# Minibinder variants against a Mor transcription activator domain

The target is a Mor transcription activator domain-containing protein from Acetobacter orleanensis.

Target sequence: MRMQRQNATDKLNPSALIFLREKFGDEVAVRFIERFSGQEFCIHTSSSRTHSRKGEEIIDAFGPDMLDTIFKEYKRVPFIVPVARKFRYEFYAKQGLGSAAIAPLIGVSVRQSYCIGRQYKKRRAAKFQQWKREAER

Starting binder: MRKLIIMLLDRAANEVANPEIAKALRELKSKVEKNPLSSSLMKELISGLEKAAKKLRKTPGMPYASVVFDMIAAMFEVLREALRRQ

Here is the predicted structure of the unmutated complex.
């Protein structure tokens, strides 16, 4: 089979999503991903010395501490920003938004948003049944 | 139902990194352990869980937030269904 997998960027660099969530929380992580989705950053210097255009974009949008945190953790290794549609879907769904309202926020069709939502609900239902069984032990 | 709520409150409190949220969840657990699940207590639990979820969405250090949110959502479903049947 010669199909490329969807979300290959997410698979190649899943730690970037975990890093953003851990360092800045989910709200900031979503904003960063939505601003820079699919882009790659090589941060060679700290914010006090950076002259790259991409470094300046991060500073302008999120402040110098964001750039310094990425520089320290990635140590001049490429930082690839994931698209993270499933993560962003879940972020909005947990706030009470339905799939139709979420679709434009994560850049998918309403049909695709419902597909993502069905998989999310299936995973939630499976965890719920597992917890019910564990409580009865 | 009571066992499930106590178990999920305990696990959520142990998984969340934020000590203020953990303390709030343990206080709710203690109330469920000491009192019958009256409709008044169930409404109090829902309110407390809503406050905890709101704080959690804004808290850094979220590698476990998905699991904790799922536990809170499960408790919401159980409590709201129980209230609707009353």
């Amino acid at each position: 089979m010669r199909m490329q997998r969807q979300n290959a960027t997410d698979k190649l660099n899943p730690s970037a999503l975990i890093f953003l969530r851990e360092k800045f929380g989910d709200e900031v992580a979503v904003r960063f991903i939505e601003r820079f989705s699919g882009q790659e950053f090589c941060i060679h210097t700290s914010s006090s010395r950076t002259h790259s255009r991409k470094g300046e974009e991060i500073i302008d949008a999120f402040g110098p501490d964001m750039l310094d945190t990425i520089f320290k953790e990635y140590k001049r290794v490429p930082f690839i920003v994931p698209v993270a549609r499933k993560f962003r879907y879940e972020f909005y769904a947990k706030q009470g938004l339905g799939s139709a309202a979420i679709a434009p926020l994560i850049g998918v069709s309403v049909r695709q948003s419902y597909c993502i939502g069905r998989q999310y609900k299936k995973r939630r239902a499976a965890k719920f049944q597992q917890w019910k069984r564990e409580a009865e032990r | 139902m009571r066992k499930l709520i106590i178990m999920l409150l305990d696990r959520a409190a142990n998984e969340v990194a934020n000590p203020e949220i953990a303390k709030a969840l343990r206080e709710l657990k203690s109330k469920v352990e000491k009192n019958p699940l009256s409709s008044s207590l169930m409404k109090e639990l829902i309110s407390g869980l809503e406050k905890a979820a709101k704080k959690l969405r804004k808290t850094p250090g979220m590698p476990y937030a998905s699991v904790v949110f799922d536990m809170i959502a499960a408790m919401f479903e159980v409590l709201r269904e129980a209230l609707r049947r009353q």

All structures and binding outcomes here come from prediction, and none has been measured.

## Helices 3 and 4

Note on F69L, D70S and M71E: together they weaken predicted affinity relative to the starting design, the first incumbent. In that design, these helix 4 residues all meet the target: Phe69 lies against Lys94, Asp70 forms a salt bridge with Lys127 and touches Trp131, and Met71 also rests on Trp131. The variant cannot be placed reliably, so its contacts are unknown. Losing a charge pair and putting a carboxylate beside an aromatic ring are both plausible costs, but the three changes cannot be separated.

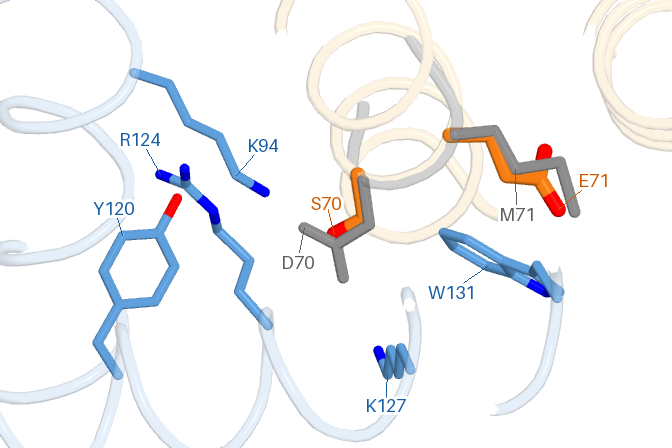
D70S and M71E laid onto the incumbent's pose near target Lys127 and Trp131, with old side chains in gray, new ones in orange and target residues in blue. Each close-up shows one of several predicted models, with close polar atoms joined by dashes; the text counts only contacts that most of the models share.

The variant with R57Y and F69R is predicted to bind worse. Binder Arg57, in helix 3, only grazes target Asp26, Glu27, Lys94 and Gln95. Tyrosine removes a positive charge near the two acids, while arginine at 69 adds one where phenylalanine lay against target Lys94. Either could be unfavorable, though the model offers no dependable arrangement to check.

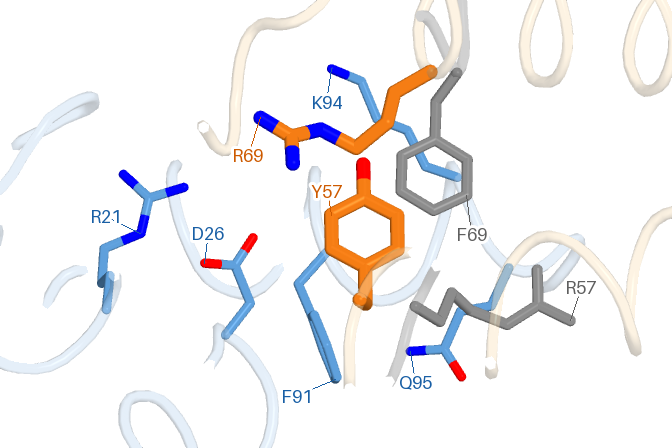
R57Y and F69R near target Arg21, Asp26, Phe91, Lys94 and Gln95.

For S66H with D70P, the affinity prediction points down. Binder Ser66, in helix 4, makes only slight contact with target Arg21 and Lys94, and histidine brings bulk without a complementary charge. Proline at 70 removes the acid that pairs with target Lys127 and lacks the backbone NH that a helix uses for hydrogen bonding. The docking is uncertain, and neither change can be blamed individually from this variant.

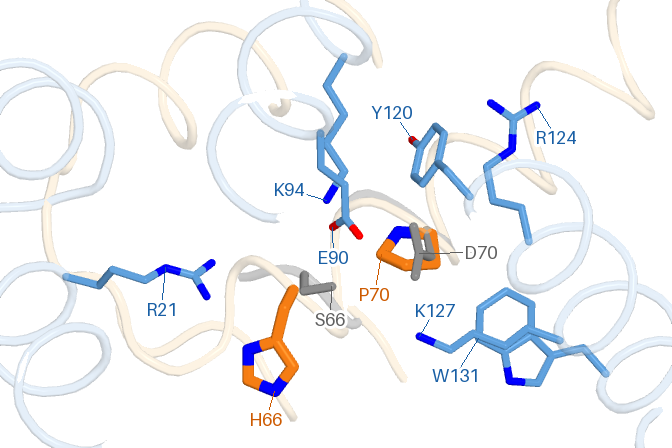
S66H and D70P laid onto the incumbent's pose near target Arg21, Lys94, Lys127 and Trp131.

## Helix 1, the loop and the aromatic contacts

Adding L4K, P60S and A74G should make binding weaker, according to the model. Each replaces a nonpolar contact. Leu4 in helix 1 sits against target Trp131, Lys132 and Ala135; Pro60 in the loop meets target Phe24; and Ala74 in helix 4 touches target Phe128 and Trp131. No trustworthy complex emerges. A lysine beside Lys132, a looser loop and a missing methyl group are all possible reasons.

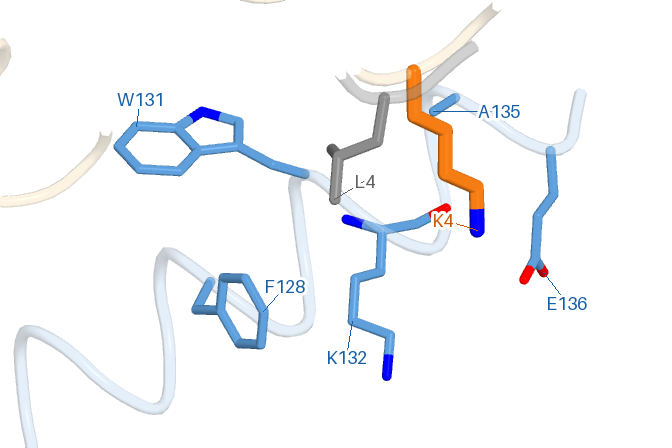
L4K laid onto the incumbent's pose near target Phe128, Trp131, Lys132 and Ala135.

Note on A74S: alone, it lowers predicted affinity. The binder's alanine offers a methyl group to target Phe128 and Trp131, and serine adds a hydroxyl that is costly to bury without a hydrogen-bond partner. That may be the difficulty in this particular binder, but the variant's position is too uncertain to show where the hydroxyl goes.

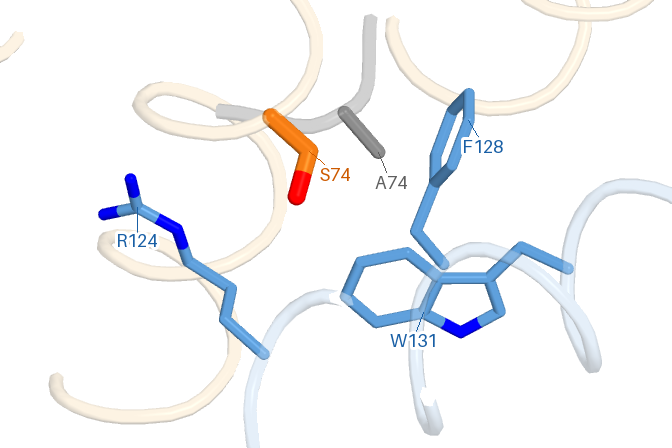
A74S near target Arg124, Phe128 and Trp131.

With M7L, T59I and P60V, the binder is expected to hold the target less well. Met7 in helix 1 lies across target Trp131, Glu134 and Ala135. In the binder's loop, Thr59 just reaches target Gly25, and Pro60 contacts target Phe24. All three replacements are hydrophobic, yet the model finds no convincing placement, which suggests that shape or loop geometry matters as well as nonpolar character.

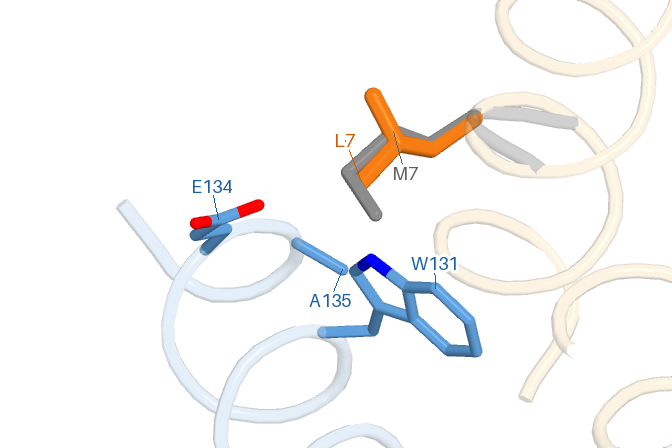
M7L laid onto the incumbent's pose near target Trp131, Glu134 and Ala135.

For M62R with M71F, computed affinity goes down. Binder Met62, in the loop, skims target Glu22 and Gly25, while Met71 rests against target Trp131. In principle arginine could pair with the glutamate and phenylalanine could stack with the tryptophan, but there is no reliable structure to support either. A rigid ring may fit less readily than flexible methionine, although its effect is not isolated here.

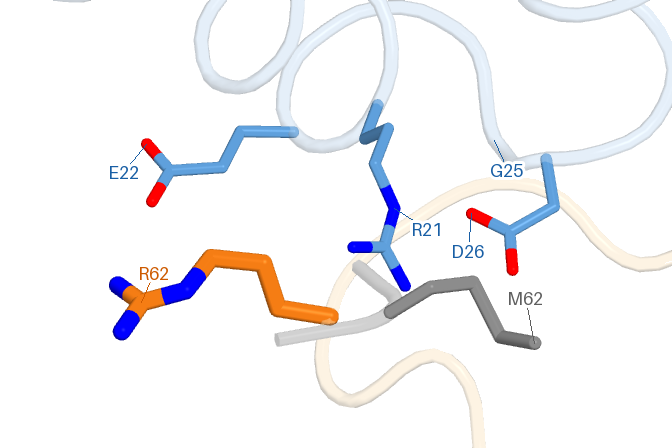
M62R near target Arg21, Glu22, Gly25 and Asp26.

Adding P60E should weaken binding in the model. The binder's proline sets a nonpolar ring against target Phe24 and restricts the loop just before Gly61, whose backbone hydrogen-bonds to that of target Glu22. Glutamate gives up both the ring and the restraint, and the binding mode becomes uncertain. Serine and valine also appear here in variants predicted to be weaker, consistent with a preference for proline.

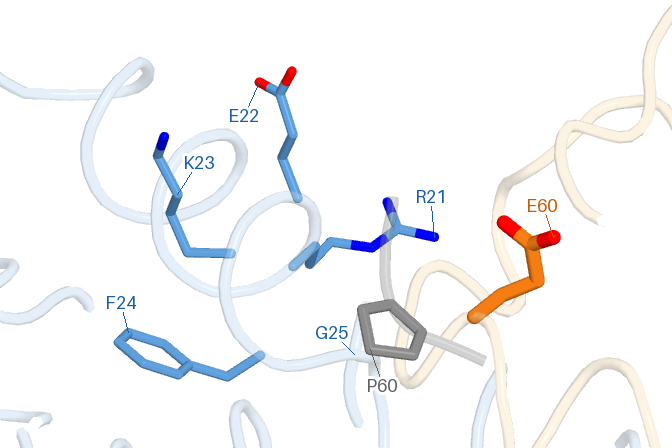
P60E laid onto the incumbent's pose near target Glu22, Lys23 and Phe24.

## Helix 4 and the basic residues

Note on D70P: by itself, it reduces predicted affinity. Binder Asp70 loses the carboxylate that bridged to target Lys127, and proline probably distorts the helix that runs past target Trp131. Without a credible complex, those effects cannot be told apart. This change is nevertheless enough to produce a loss without the S66H that accompanied it earlier.

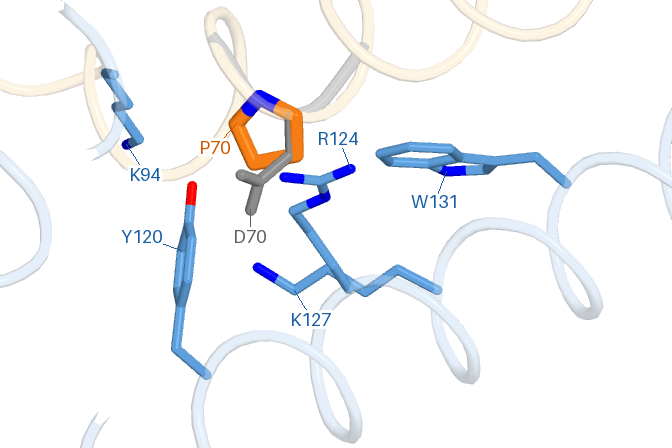
D70P laid onto the incumbent's pose near target Arg124, Lys127 and Trp131.

The K3M and D70E variant is modelled as a poorer binder. Lys3 in helix 1 has only a glancing contact with target Ala135. Glutamate at 70 keeps the charge that paired with target Lys127 but extends it by one methylene. The model cannot settle on a placement, so side-chain length may matter at 70, or the loss may come from replacing binder Lys3.

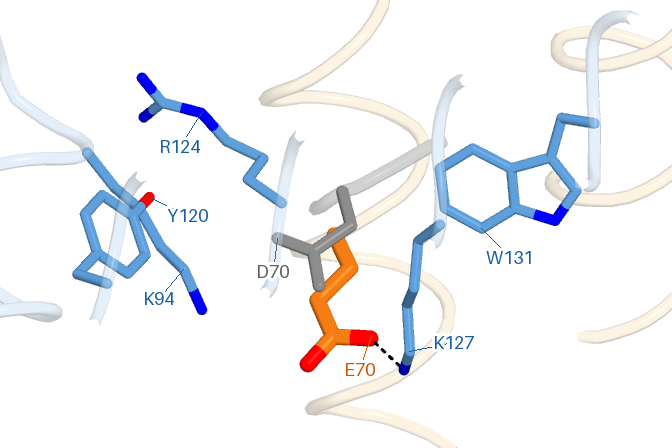
D70E near target Lys94, Arg124, Lys127 and Trp131.

For S66D, predicted affinity goes up by a large margin. Where the binder's serine hardly reached target Arg21 and Lys94, aspartate forms salt bridges with both. Binder Pro63 also gains contact with Arg21, including a hydrogen bond from its backbone. The new carboxylate is close to target Asp26 and Glu90, but attraction to the basic residues apparently outweighs that repulsion. As the only change, S66D takes the credit, and this variant becomes the incumbent.

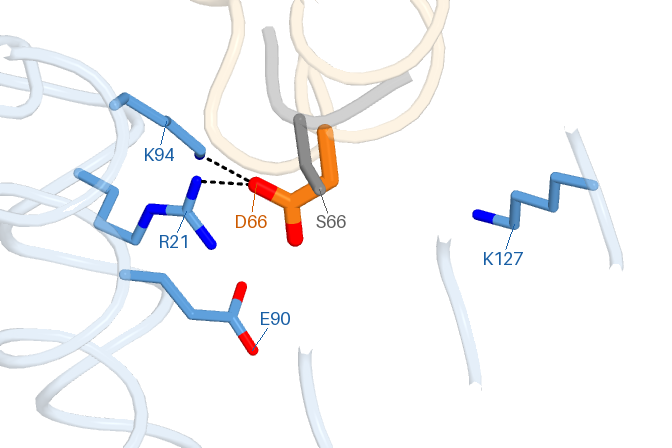
S66D near target Arg21, Glu90, Lys94 and Lys127.

Adding V67E and A73V to that incumbent should make predicted binding tighter. Binder Val67 only brushed target Trp131, whereas glutamate forms a salt bridge with target Lys127. At 73, alanine scarcely met target Arg124, and the larger valine lies against both Arg124 and Lys94, whose long side chains offer nonpolar surface. Binder Pro60 gains contact with target Lys23, while Pro63 loses its interactions with Arg21. Either change could supply the benefit, and both stay in the new incumbent.

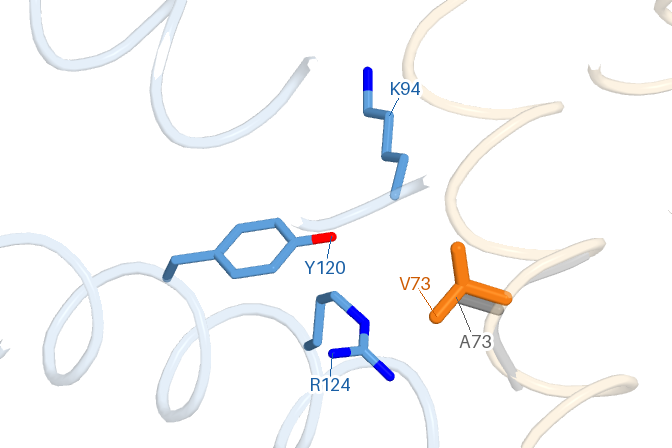
A73V near target Lys94, Tyr120 and Arg124.

## Helices 1 and 4 around Trp131

Note on R11K with V78L: predicted affinity is left about as it was. Arg11 in helix 1 forms a salt bridge with target Glu134, but lysine here only grazes Glu134 and Trp131. Leucine at 78, in helix 4, keeps valine's contact with target Phe128. Elsewhere, binder Asp70 loses its hold on target Lys127, and Asp66 moves near the like charge of target Glu90. These apparent costs do not explain the level result, and the incumbent stands.

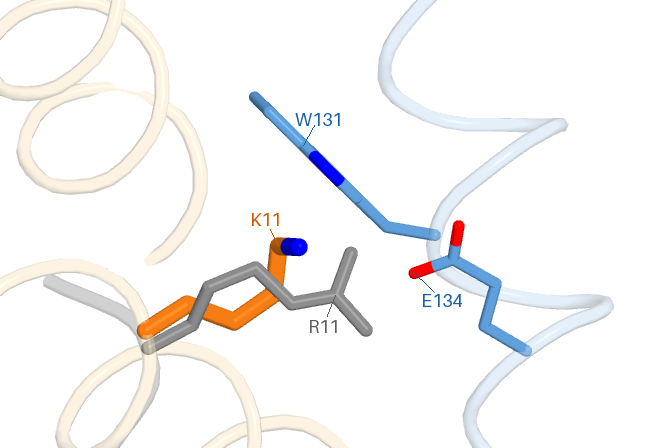
R11K near target Trp131 and Glu134.

The variant combining R11K, F69S and V78L is predicted to bind better than the incumbent. This time binder Lys11 keeps the salt bridge with target Glu134, and Leu78 again meets target Phe128. Ser69 retains phenylalanine's contact with target Lys94 and adds a hydrogen bond to it. Binder Asp70 comes away from target Trp131, and Val73 from target Arg124.

Only F69S distinguishes this variant from the previous one, so serine appears to provide the gain in this setting. A small hydrogen-bond acceptor may suit the lysine better than phenylalanine, or than the leucine and arginine tried earlier alongside other changes. The incumbent now takes all three changes.

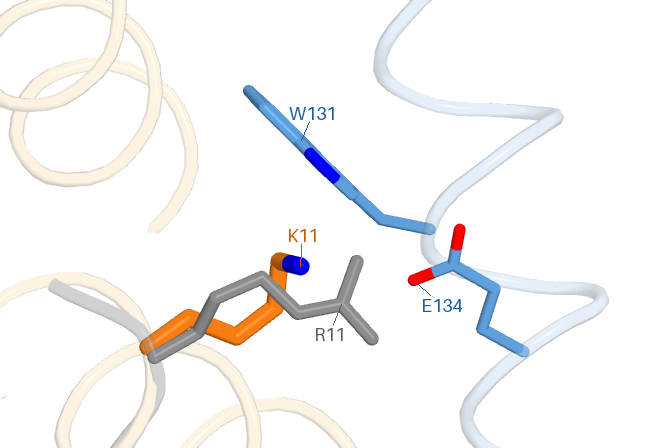
R11K near target Trp131 and Glu134, in the variant that also carries F69S and V78L.

For A74S on this incumbent, the affinity prediction is roughly flat. The binder trades alanine's contact with target Trp131 for a hydrogen bond from serine to target Arg124. Binder Asp70 and Val73 also gain contact with Arg124, while Ser69 loses its hydrogen bond to target Lys94. These exchanges may cancel. The same change hurt the starting design, so its cost seems to depend on the surrounding interface. Ala74 stays.

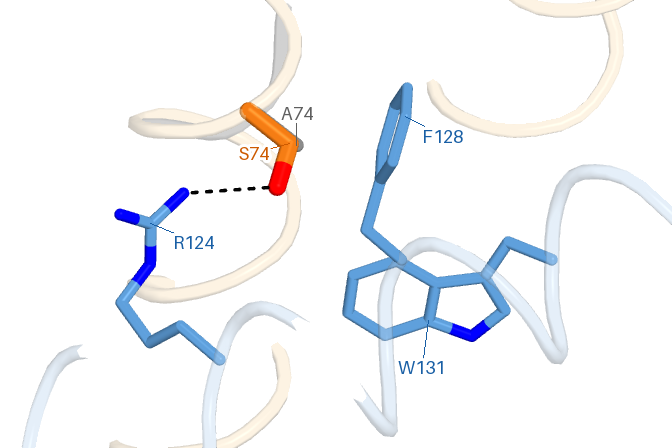
A74S in the updated binder, near target Arg124, Phe128 and Trp131.

Adding M7H should make little difference to modelled binding. Like methionine, the binder's histidine touches target Glu134 and Ala135. It gives up contact with target Trp131 but hydrogen-bonds to Glu134, and binder Lys11 now lies against Trp131. The polar bond and the neighboring lysine may compensate for the lost nonpolar contact. The incumbent keeps Met7.

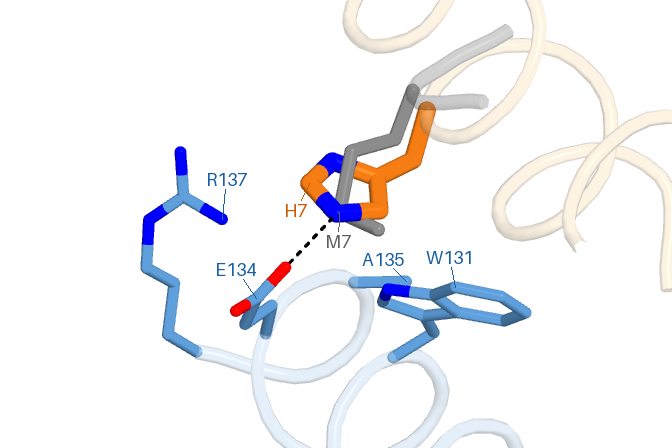
M7H near target Trp131, Glu134, Ala135 and Arg137.

## The assembled interface

The best design overall carries R11K, S66D, V67E, F69S, A73V and V78L. It is predicted to bind far better than the starting design, with a confidently modelled interface.

Final binder: MRKLIIMLLDKAANEVANPEIAKALRELKSKVEKNPLSSSLMKELISGLEKAAKKLRKTPGMPYADEVSDMIVAMFELLREALRRQ

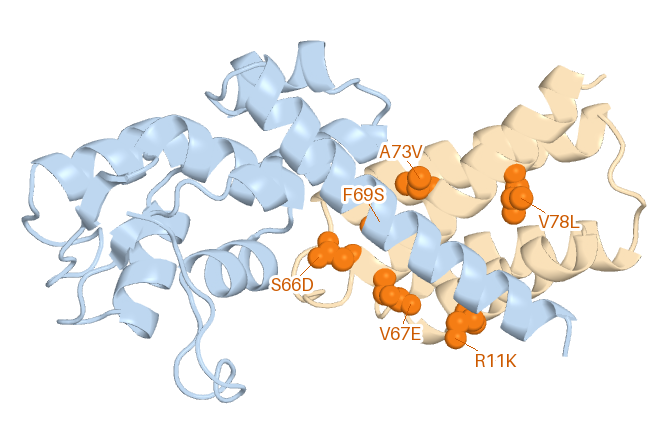
The whole final complex, with the target in pale blue, the binder in pale orange and side chains that differ from the start as orange spheres.

The predictions favor an acidic helix 4 facing the target's basic residues. The strongest evidence is for binder Asp66, which bridges target Arg21 and Lys94. In the final model, binder Glu67 pairs with target Lys127, Asp70 with Arg123, and Glu77 with Arg124, although Glu77 was never varied. Target Lys94 also appears to suit a small polar residue at binder position 69, with valine alongside at 73.

The target's aromatic residues favor nonpolar cover. Binder Leu4, Met7, Leu8, Met71 and Ala74 surround target Trp131, while Leu4 and Leu78 meet target Phe128. At the edges, a basic residue at binder position 11 can pair with target Glu134, and binder Pro60 rests against target Lys23 and Phe24. Binder Gly61 and Arg57 add backbone hydrogen bonds to target Glu22 and to Asp26 and Glu27, respectively.

The predictions argue against proline at binder position 70 and against replacing Pro60, especially with glutamate. Charged residues at 4 and 71 and arginine at 69 also look unpromising, though each was tried only with other changes. Serine at 74 and histidine at 7 can each form a hydrogen bond, but both give up contact with target Trp131 and bring no predicted gain.